Client: Which surface does this binder cover on its target, a membrane protein from Streptomyces?

Target: MVPPANGEHEEIVSEVADQVTSRRTNKELRTRTGLGLLVPGASTTGKVVPDIVIAPKGSFDDSLEYHDPGAVMLVGEVTSHSTADNDRGPKLRGYAAAGIPFYLLIDRERNQAVLHSLPVGKRYTRKVEVDISQPLSLPEPLGFDLDTSEF

Starting minibinder: SEKERRFREALAFYEEQGKAMKELFEKLLEAGIVSEEELKEGLRLIKEYLKLKMRAYVLGEGKIFREKSPKLIEKMSEIIDKIMDRLEERRQ

Predicted structure:
């Protein structure tokens, strides 16, 4: 069991959610935090609660706690010391295998903002990486450069 | 018609995903990293996979994706792992 996220972690999650809400080009996409997903291989049980889940409005209008990731366009994780290895290993492979088009990793331990895309099998085949403080391009259907200067 | 637009936007997205994968494999063929047979098989698997994924995204068929995708994912992973190994050998 990992410790609860700290305030700095949650401030970054909140900032990402705010920018997506105000700037994404496809307005059907909605950002959730605290949403459970069933992603085999991403954890021992396949149950994960990513920091950020972006999917169309209405994708999760039910009473389930852990959802099939079929409608998910992007998952995001903000690392902590205790979780960084999972974010770079099992989660990376599991999200790719689930066919989630984009995996956004805010790697605070390495001071990098990373976008993984184009999943094939258990690997993302495209990676864009910038130092935190530099803009990170988020392709369509997001269609804007994520401002990491406040991270 | 809003539903029709969303469907066409999703089709366009997954079509672009397929084109990007095809371009990747064609470059790998030119560089001698994959054979013509590996290119054909890789693209066949990717096309099948993206059809399932697009249906999961647009039609809510996530359970069908989970049921039918594991063998595709395994085969795709075998190919992509070989590619990554070959690329790392070149960097050394």
């Amino acid at each position: 069991m990992v410790p609860p996220a700290n305030g700095e972690h949650e401030e970054i999650v909140s900032e990402v959610a705010d920018q997506v809400t105000s700037r994404r080009t496809n307005k059907e996409l909605r950002t959730r935090t605290g949403l459970g997903l069933l992603v085999p291989g991403a954890s021992t049980t396949g149950k994960v609660v990513p920091d950020i889940v972006i999917a169309p409005k209405g994708s999760f209008d039910d009473s389930l706690e852990y959802h099939d990731p079929g409608a998910v366009m992007l998952v995001g994780e903000v690392t902590s010391h205790s979780t960084a290895d999972n974010d770079r290993g099992p989660k990376l492979r599991g999200y790719a295998a689930a066919g989630i088009p984009f995996y956004l990793l805010i790697d605070r331990e390495r001071n990098q903002a990373v976008l993984h895309s184009l999943p094939v099998g258990k690997r993302y085949t495209r990676k864009v990486e910038v130092d935190i403080s530099q803009p990170l391009s988020l392709p369509e259907p997001l269609g804007f450069d994520l401002d990491t200067s406040e991270f | 018609s809003e539903k029709e637009r969303r469907f066409r936007e999703a089709l366009a997205f997954y079509e672009e995903q397929g084109k990007a994968m095809k371009e990747l494999f064609e470059k790998l063929l030119e560089a001698g990293i994959v054979s013509e047979e590996e290119l054909k098989e890789g693209l066949r698997l990717i096309k099948e996979y993206l059809k399932l994924k697009m249906r999961a995204y647009v039609l809510g068929e996530g359970k069908i994706f989970r049921e039918k995708s594991p063998k595709l994912i395994e085969k795709m992973s075998e190919i992509i792992d070989k590619i990554m190994d070959r690329l790392e050998e070149r960097r050394q």

Consultant: Its three helices cover nonpolar side chains on the target's strands, along with neighbouring loops that expose backbone and a few charges. All structures and changes in binding discussed here are predicted, not measured.

Client: What do F13Y in helix 1 and K53R in helix 2 do?

Consultant: The predicted effect is strongly negative. Binder Phe13 nestles among target Met73, Pro101, Phe102 and Pro141, whereas tyrosine keeps only Pro101. Binder Lys53 hydrogen-bonds to the backbone of target Gly70 and Ala98; arginine instead reaches Gly70, Val72 and Gly99. Either replacement could be responsible, and the start remains the running best.

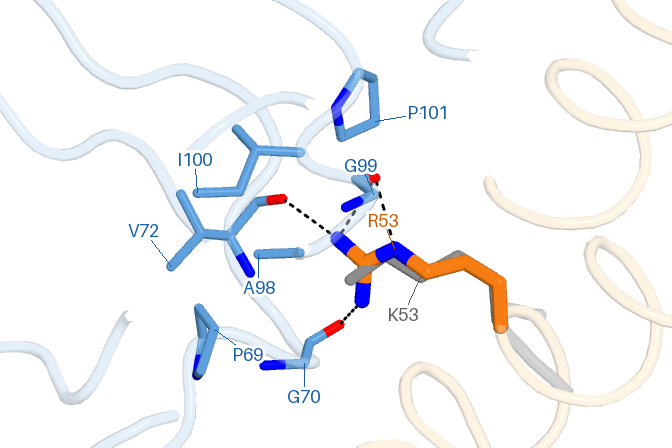
K53R beside target Gly70, Val72, Ala98 and Gly99, with the old side chain gray, the new one orange and target residues blue. Only one of the repeated predictions is pictured each time, with dashes for its possible hydrogen bonds; the description keeps to bonds found in a majority of the models.

Client: How about Y57L in helix 2 with K63L in helix 3?

Consultant: This mutant ranks worse. Binder Tyr57 spans target Pro56, Ala71 and Met73, but the smaller leucine reaches only Ala71. Binder Lys63 has little contact to lose, although nearby Arg66 gives up its salt bridge to target Asp68.

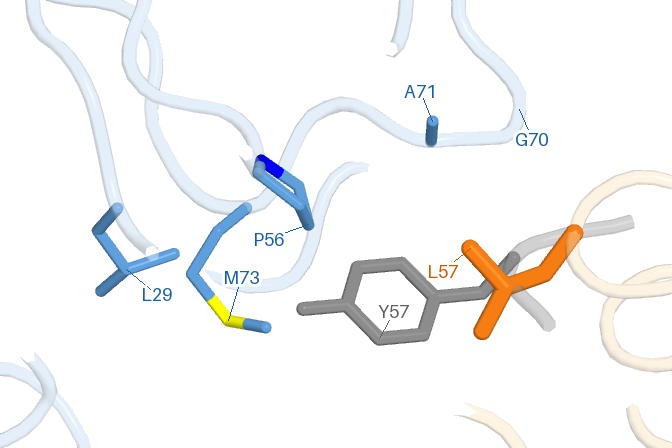
Y57L near target Pro56, Ala71 and Met73.

Client: And A20L, M21L, M76E and M84S, in helices 1 and 3?

Consultant: They are predicted to improve binding and become part of the running best. Both leucines preserve nonpolar contact with target Leu118, and Leu21 also with Val120. Binder Glu76 still lies against target Val120 and adds a hydrogen bond to the Gly121 backbone, while binder Ser84 largely lets go of target Arg123. The leucines' fit or the new bond may help, but their shares cannot be separated.

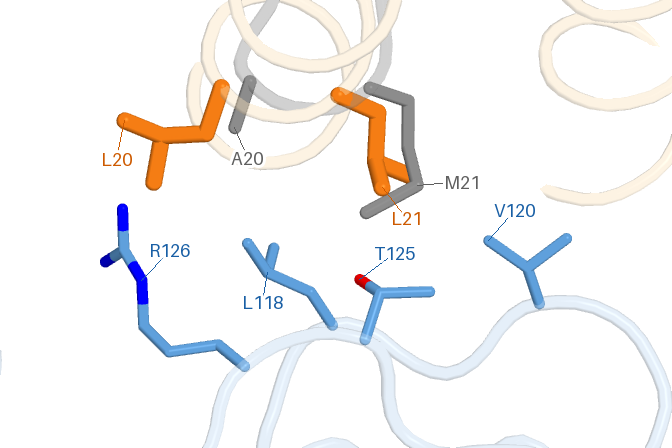
M21L and A20L near target Leu118 and Val120.

Client: What happens with K53E and D81G?

Consultant: Predicted binding is far weaker, with no reliable placement of the binder. Glutamate cannot donate lysine's hydrogen bond to the target Gly70 backbone. Glycine removes the acid that pairs with target Arg123 and may also loosen helix 3.

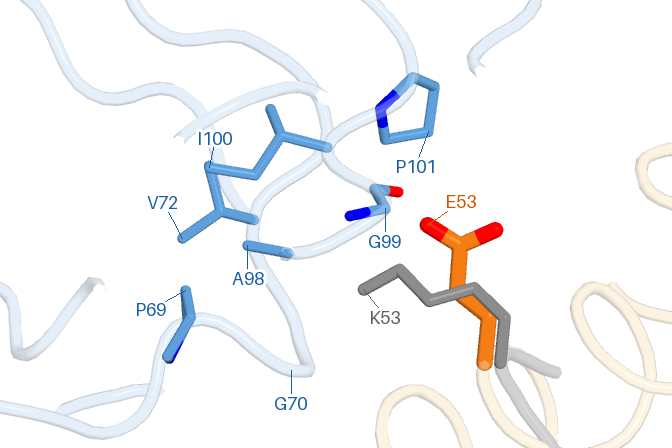
K53E overlaid on the earlier pose, near target Gly70 and Gly99.

Client: What about F13Y, Y14Q, L20M and I80V?

Consultant: That combination ranks far worse. Binder Tyr13 again holds only target Pro101, and Gln14 makes no lasting contact. Binder Met20 adds target Arg126, while Val80 trades target Thr125 for Val120. Lost packing at position 13 is a plausible cause, though not an isolated one.

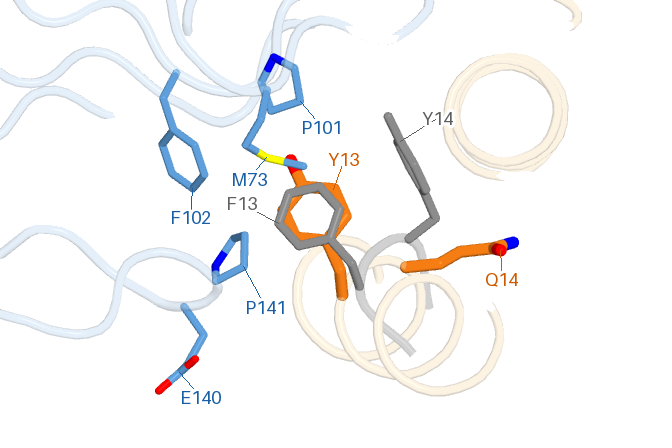
F13Y and Y14Q near target Met73, Pro101, Phe102 and Pro141.

Client: How do F13R, E76M, D81E and S84M fare?

Consultant: They are predicted to impair binding greatly. Of phenylalanine's partners, binder Arg13 retains only target Met73. The methionines restore their starting contacts, and binder Glu81 keeps the salt bridge to target Arg123, so suspicion falls on placing a charge in the nonpolar patch.

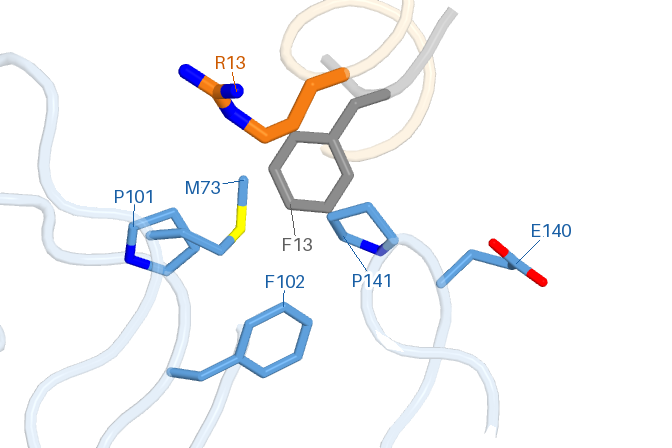
F13R near target Met73, Pro101, Phe102 and Pro141.

Client: And F13E with L20K?

Consultant: The predicted effect is strongly negative, and the bound arrangement is too uncertain to describe. Both replacements put charges where the binder meets nonpolar surface, around target Phe102 and Leu118. Stripping water from those charges is probably costly.

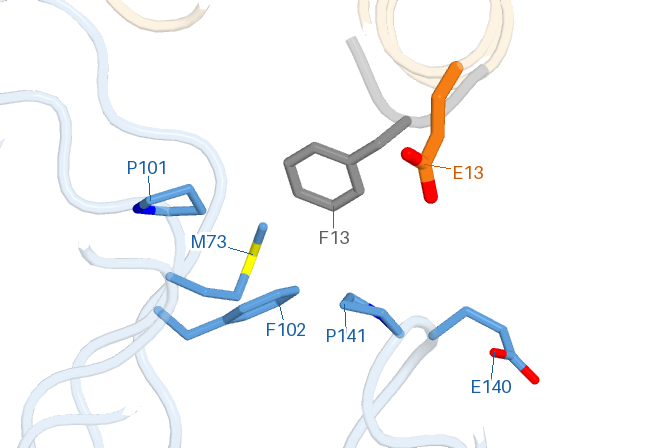
F13E overlaid on the earlier pose, near target Pro101 and Phe102.

Client: What comes of E9R, F13T, L24M and A56V?

Consultant: This mutant ranks far worse and settles into no trustworthy position. Threonine is too small to cover phenylalanine's patch, and E9R replaces the side chain that hydrogen-bonds to target Asn26. The other replacements, facing target Thr125 and the Gly70 loop, may contribute too.

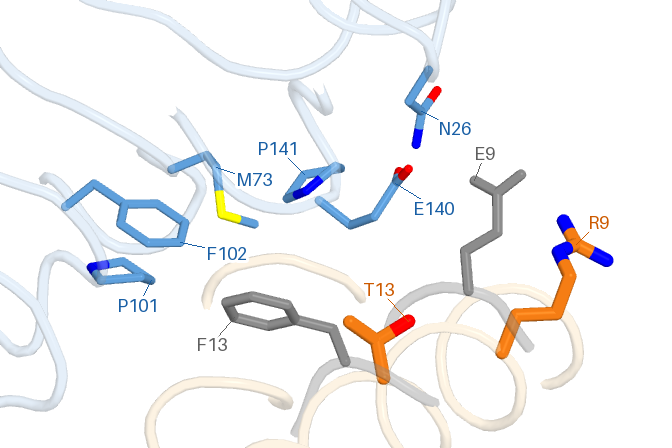
F13T and E9R overlaid on the earlier pose, near target Asn26, Met73 and Phe102.

Client: How about R6E and L20M, both in helix 1?

Consultant: Predicted binding is much weaker, and the new contacts cannot be read with confidence. In the running best, Arg6 rests on target Pro56 and Leu20 on target Leu118. An acid at position 6 might be repelled by nearby target Glu28, but L20M cannot be cleared of blame.

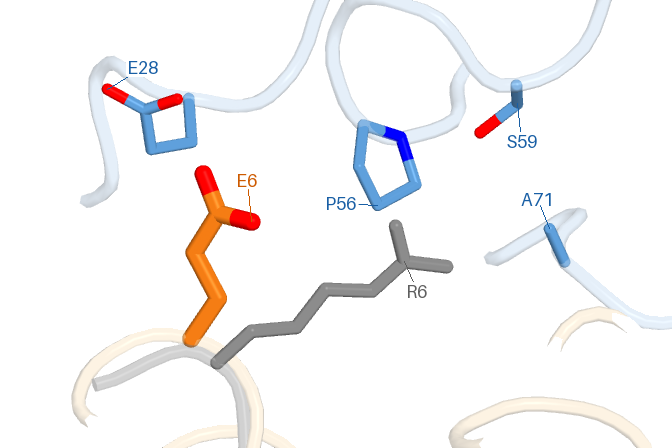
R6E overlaid on the earlier pose, near target Glu28 and Pro56.

Client: What do L21A, K53L, E76Q and S84M give?

Consultant: A large negative predicted effect, without a dependable model of the complex. Leucine lacks the amino group that binder Lys53 offers the target Gly70 backbone. Alanine would probably also leave a gap where binder Leu21 meets target Leu118 and Val120.

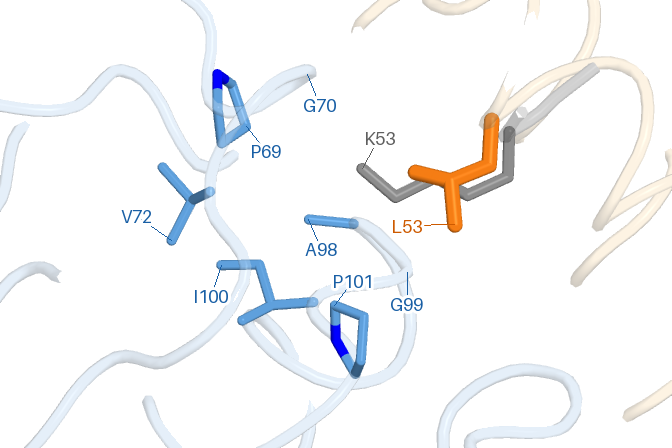
K53L overlaid on the earlier pose, near target Gly70 and Gly99.

Client: And Y57W with G62A?

Consultant: The pair ranks worse. Binder Trp57 keeps tyrosine's partners and adds a hydrogen bond to the target Ala71 backbone, while Ala62 in helix 3 settles against target Asp68. Binder Gln17 loses target Leu118, but the contacts do not clearly explain the decline.

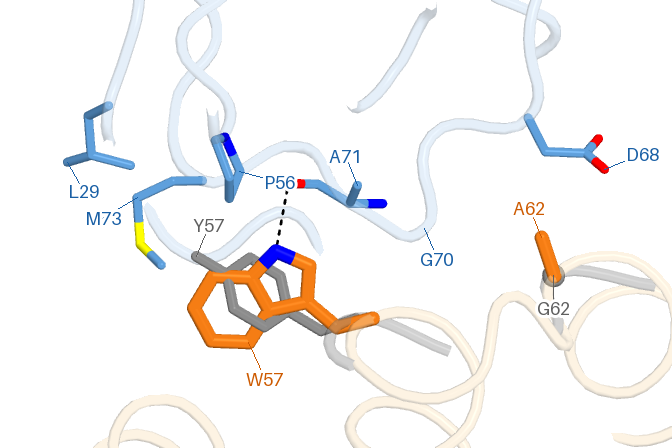
Y57W and G62A near target Pro56, Asp68, Ala71 and Met73.

Client: What about I73V and I80M in helix 3?

Consultant: Predicted binding is stronger, making this the running best. Binder Val73 keeps target Ala97 and Gly121 but releases Lys122, and position 80 shifts from target Arg123 and Thr125 to Val120. Helix 2 gains as well: Ile46 meets target Val120, and Tyr49 and Lys53 add backbone hydrogen bonds to target Ala97 and Pro69, respectively. The helices may seat better, despite a lost salt bridge between binder Arg5 and target Glu28.

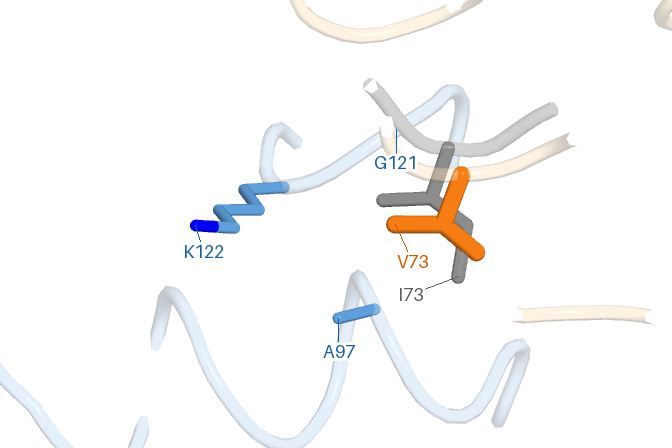
I73V near target Ala97, Gly121 and Lys122.

Client: How do A56S and G62S compare?

Consultant: The predicted effect is about neutral, so neither is kept. Binder Ser62 gains a hydrogen bond to target Asp68, but Ser56 only grazes target Gly70, and Lys53 loses its bonds to target Pro69 and Ala98. Gains and losses may cancel.

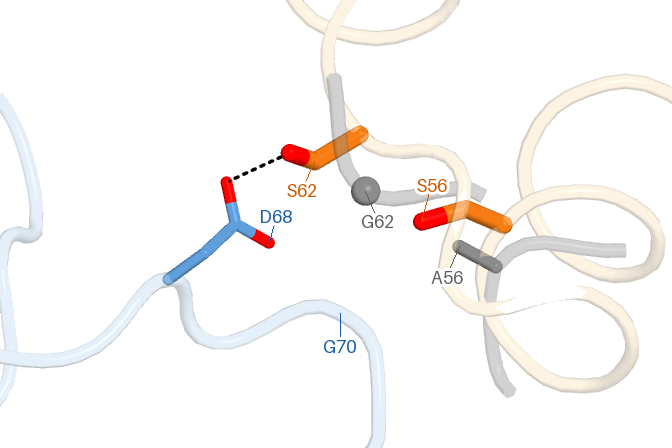
A56S and G62S near target Asp68 and Gly70.

Client: What follows from L24Y, S77L, M80A and S84N?

Consultant: They are predicted to impair binding severely. Binder Leu77 touches target Lys122 and Arg123 but cannot make serine's hydrogen bond to the Lys122 backbone, and Ala80 scarcely reaches target Val120. Binder positions 24 and 84 keep their partners, while Ile46 and Tyr49 lose contacts. A looser hold on this target loop is a likely explanation.

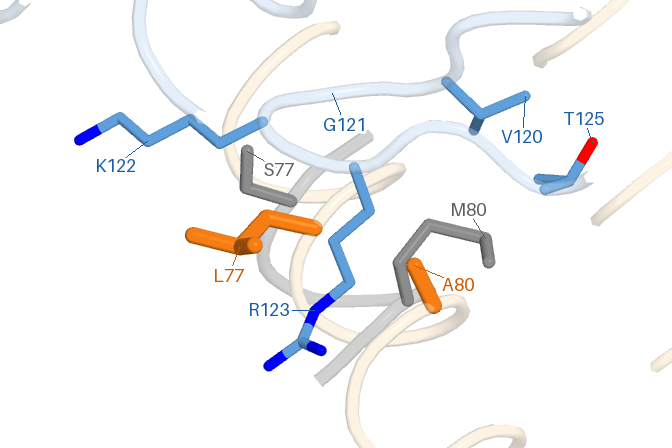
S77L and M80A near target Val120, Lys122 and Arg123.

Client: And L21M, K53R, R66N and V73F?

Consultant: This mutant ranks far worse, and its placement is uncertain. Arginine may fit poorly where binder Lys53 bonds to the backbone of target Pro69, Gly70 and Ala98. Asparagine cannot keep the salt bridge to target Asp68, and phenylalanine adds bulk beside target Ala97 and Gly121.

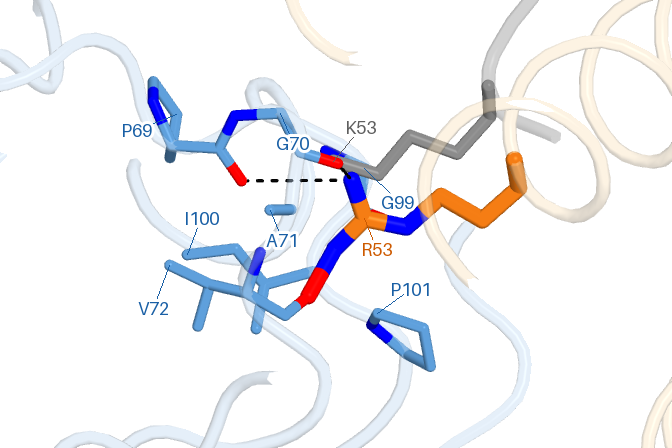
K53R near target Pro69, Gly70 and Gly99.

Client: What about Y49R in helix 2 and S77D in helix 3?

Consultant: The predicted effect is positive, and both join the running best. Binder Tyr49 bonds to the backbone of target Ala97 and Gly99, whereas arginine reaches that of Ala96, Ala97 and Gly121. Its charge plausibly suits the carbonyls exposed at the end of the target's helix. Binder Asp77 preserves the backbone bond to target Lys122 and adds a salt bridge to Arg123. Either replacement, or both, may supply the gain.

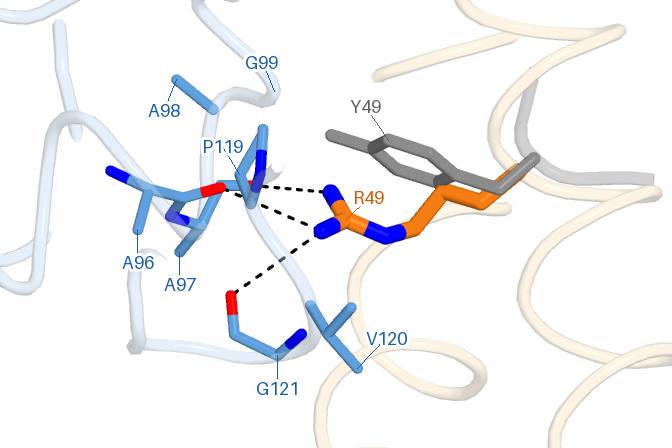
Y49R near target Ala96, Ala97, Gly99 and Gly121.

Client: How do F13Y, L21F, R66Y and E76N turn out?

Consultant: Predicted binding is far weaker. Here binder Tyr13 keeps all of phenylalanine's partners, so lost contact there is not the explanation, and Phe21 adds target Pro119. However, binder Tyr66 forfeits the salt bridge to target Asp68, and Asn76 the backbone bond to target Gly121. Those losses may matter, as may a hydroxyl in a nonpolar patch.

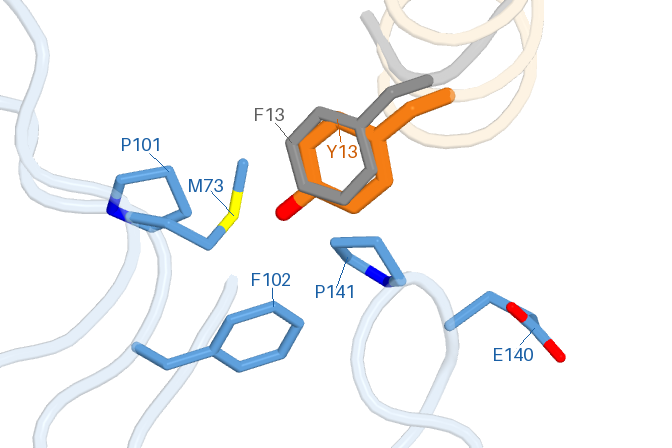
F13Y near target Met73, Pro101, Phe102 and Pro141.

Client: And Q17Y, R49F, V73F and D77E?

Consultant: They rank far worse. Binder Phe49 leans on target Gly99 but makes none of arginine's backbone hydrogen bonds, a likely cost. Binder Tyr17 adds target Pro119, Phe73 keeps valine's partners, and Glu77 retains the bonds to target Lys122 and Arg123, though their extra bulk could disturb the fit.

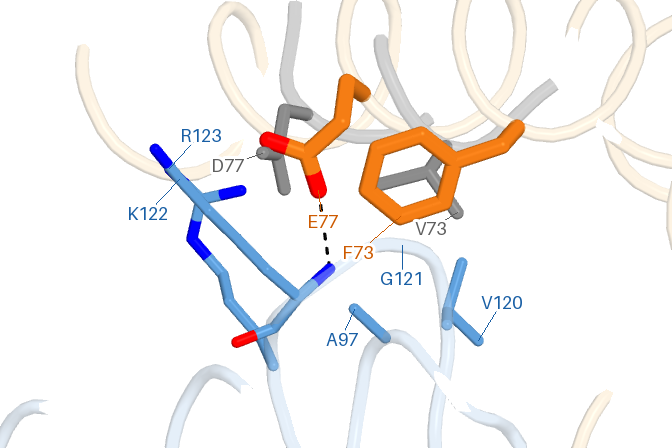
D77E and V73F near target Ala97, Gly121, Lys122 and Arg123.

Client: Which design is best overall?

Consultant: The one carrying A20L, M21L, Y49R, I73V, M76E, S77D, I80M and M84S. It ranks far better than the start, and its interface is predicted with confidence.

Final sequence: SEKERRFREALAFYEEQGKLLKELFEKLLEAGIVSEEELKEGLRLIKERLKLKMRAYVLGEGKIFREKSPKLVEKEDEIMDKISDRLEERRQ

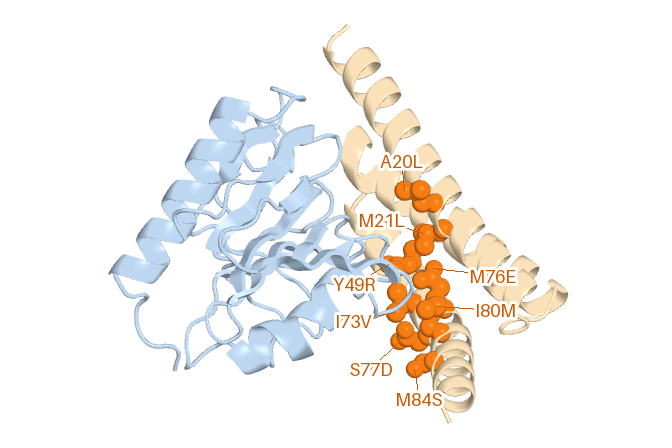
The final complex, with the target pale blue, the binder pale orange and side chains that differ from the start as orange spheres.

Client: So what does this target want from a binder?

Consultant: The predictions favor fitted nonpolar contacts: binder Phe13 on target Met73, Pro101, Phe102 and Pro141, Tyr57 across target Pro56, Ala71 and Met73, and leucines at 20 and 21 by target Leu118. Binder Val73 and Met80, favored as a pair, cover the target loop around Val120 and Gly121.

They also favor hydrogen bonds to exposed target backbone, from binder Arg49, Lys53, Glu76 and Asp77, and complementary charges, with binder Arg66 facing target Asp68 and binder Asp77 and Asp81 facing target Arg123.

They argue against replacing Phe13 or Lys53, even conservatively, resizing Tyr57, reversing the charge at binder position 6, putting a bulky ring at 73, or giving up the salt bridges to target Asp68 and Arg123. Every mutant combines replacements, so each of these single-position preferences remains an inference.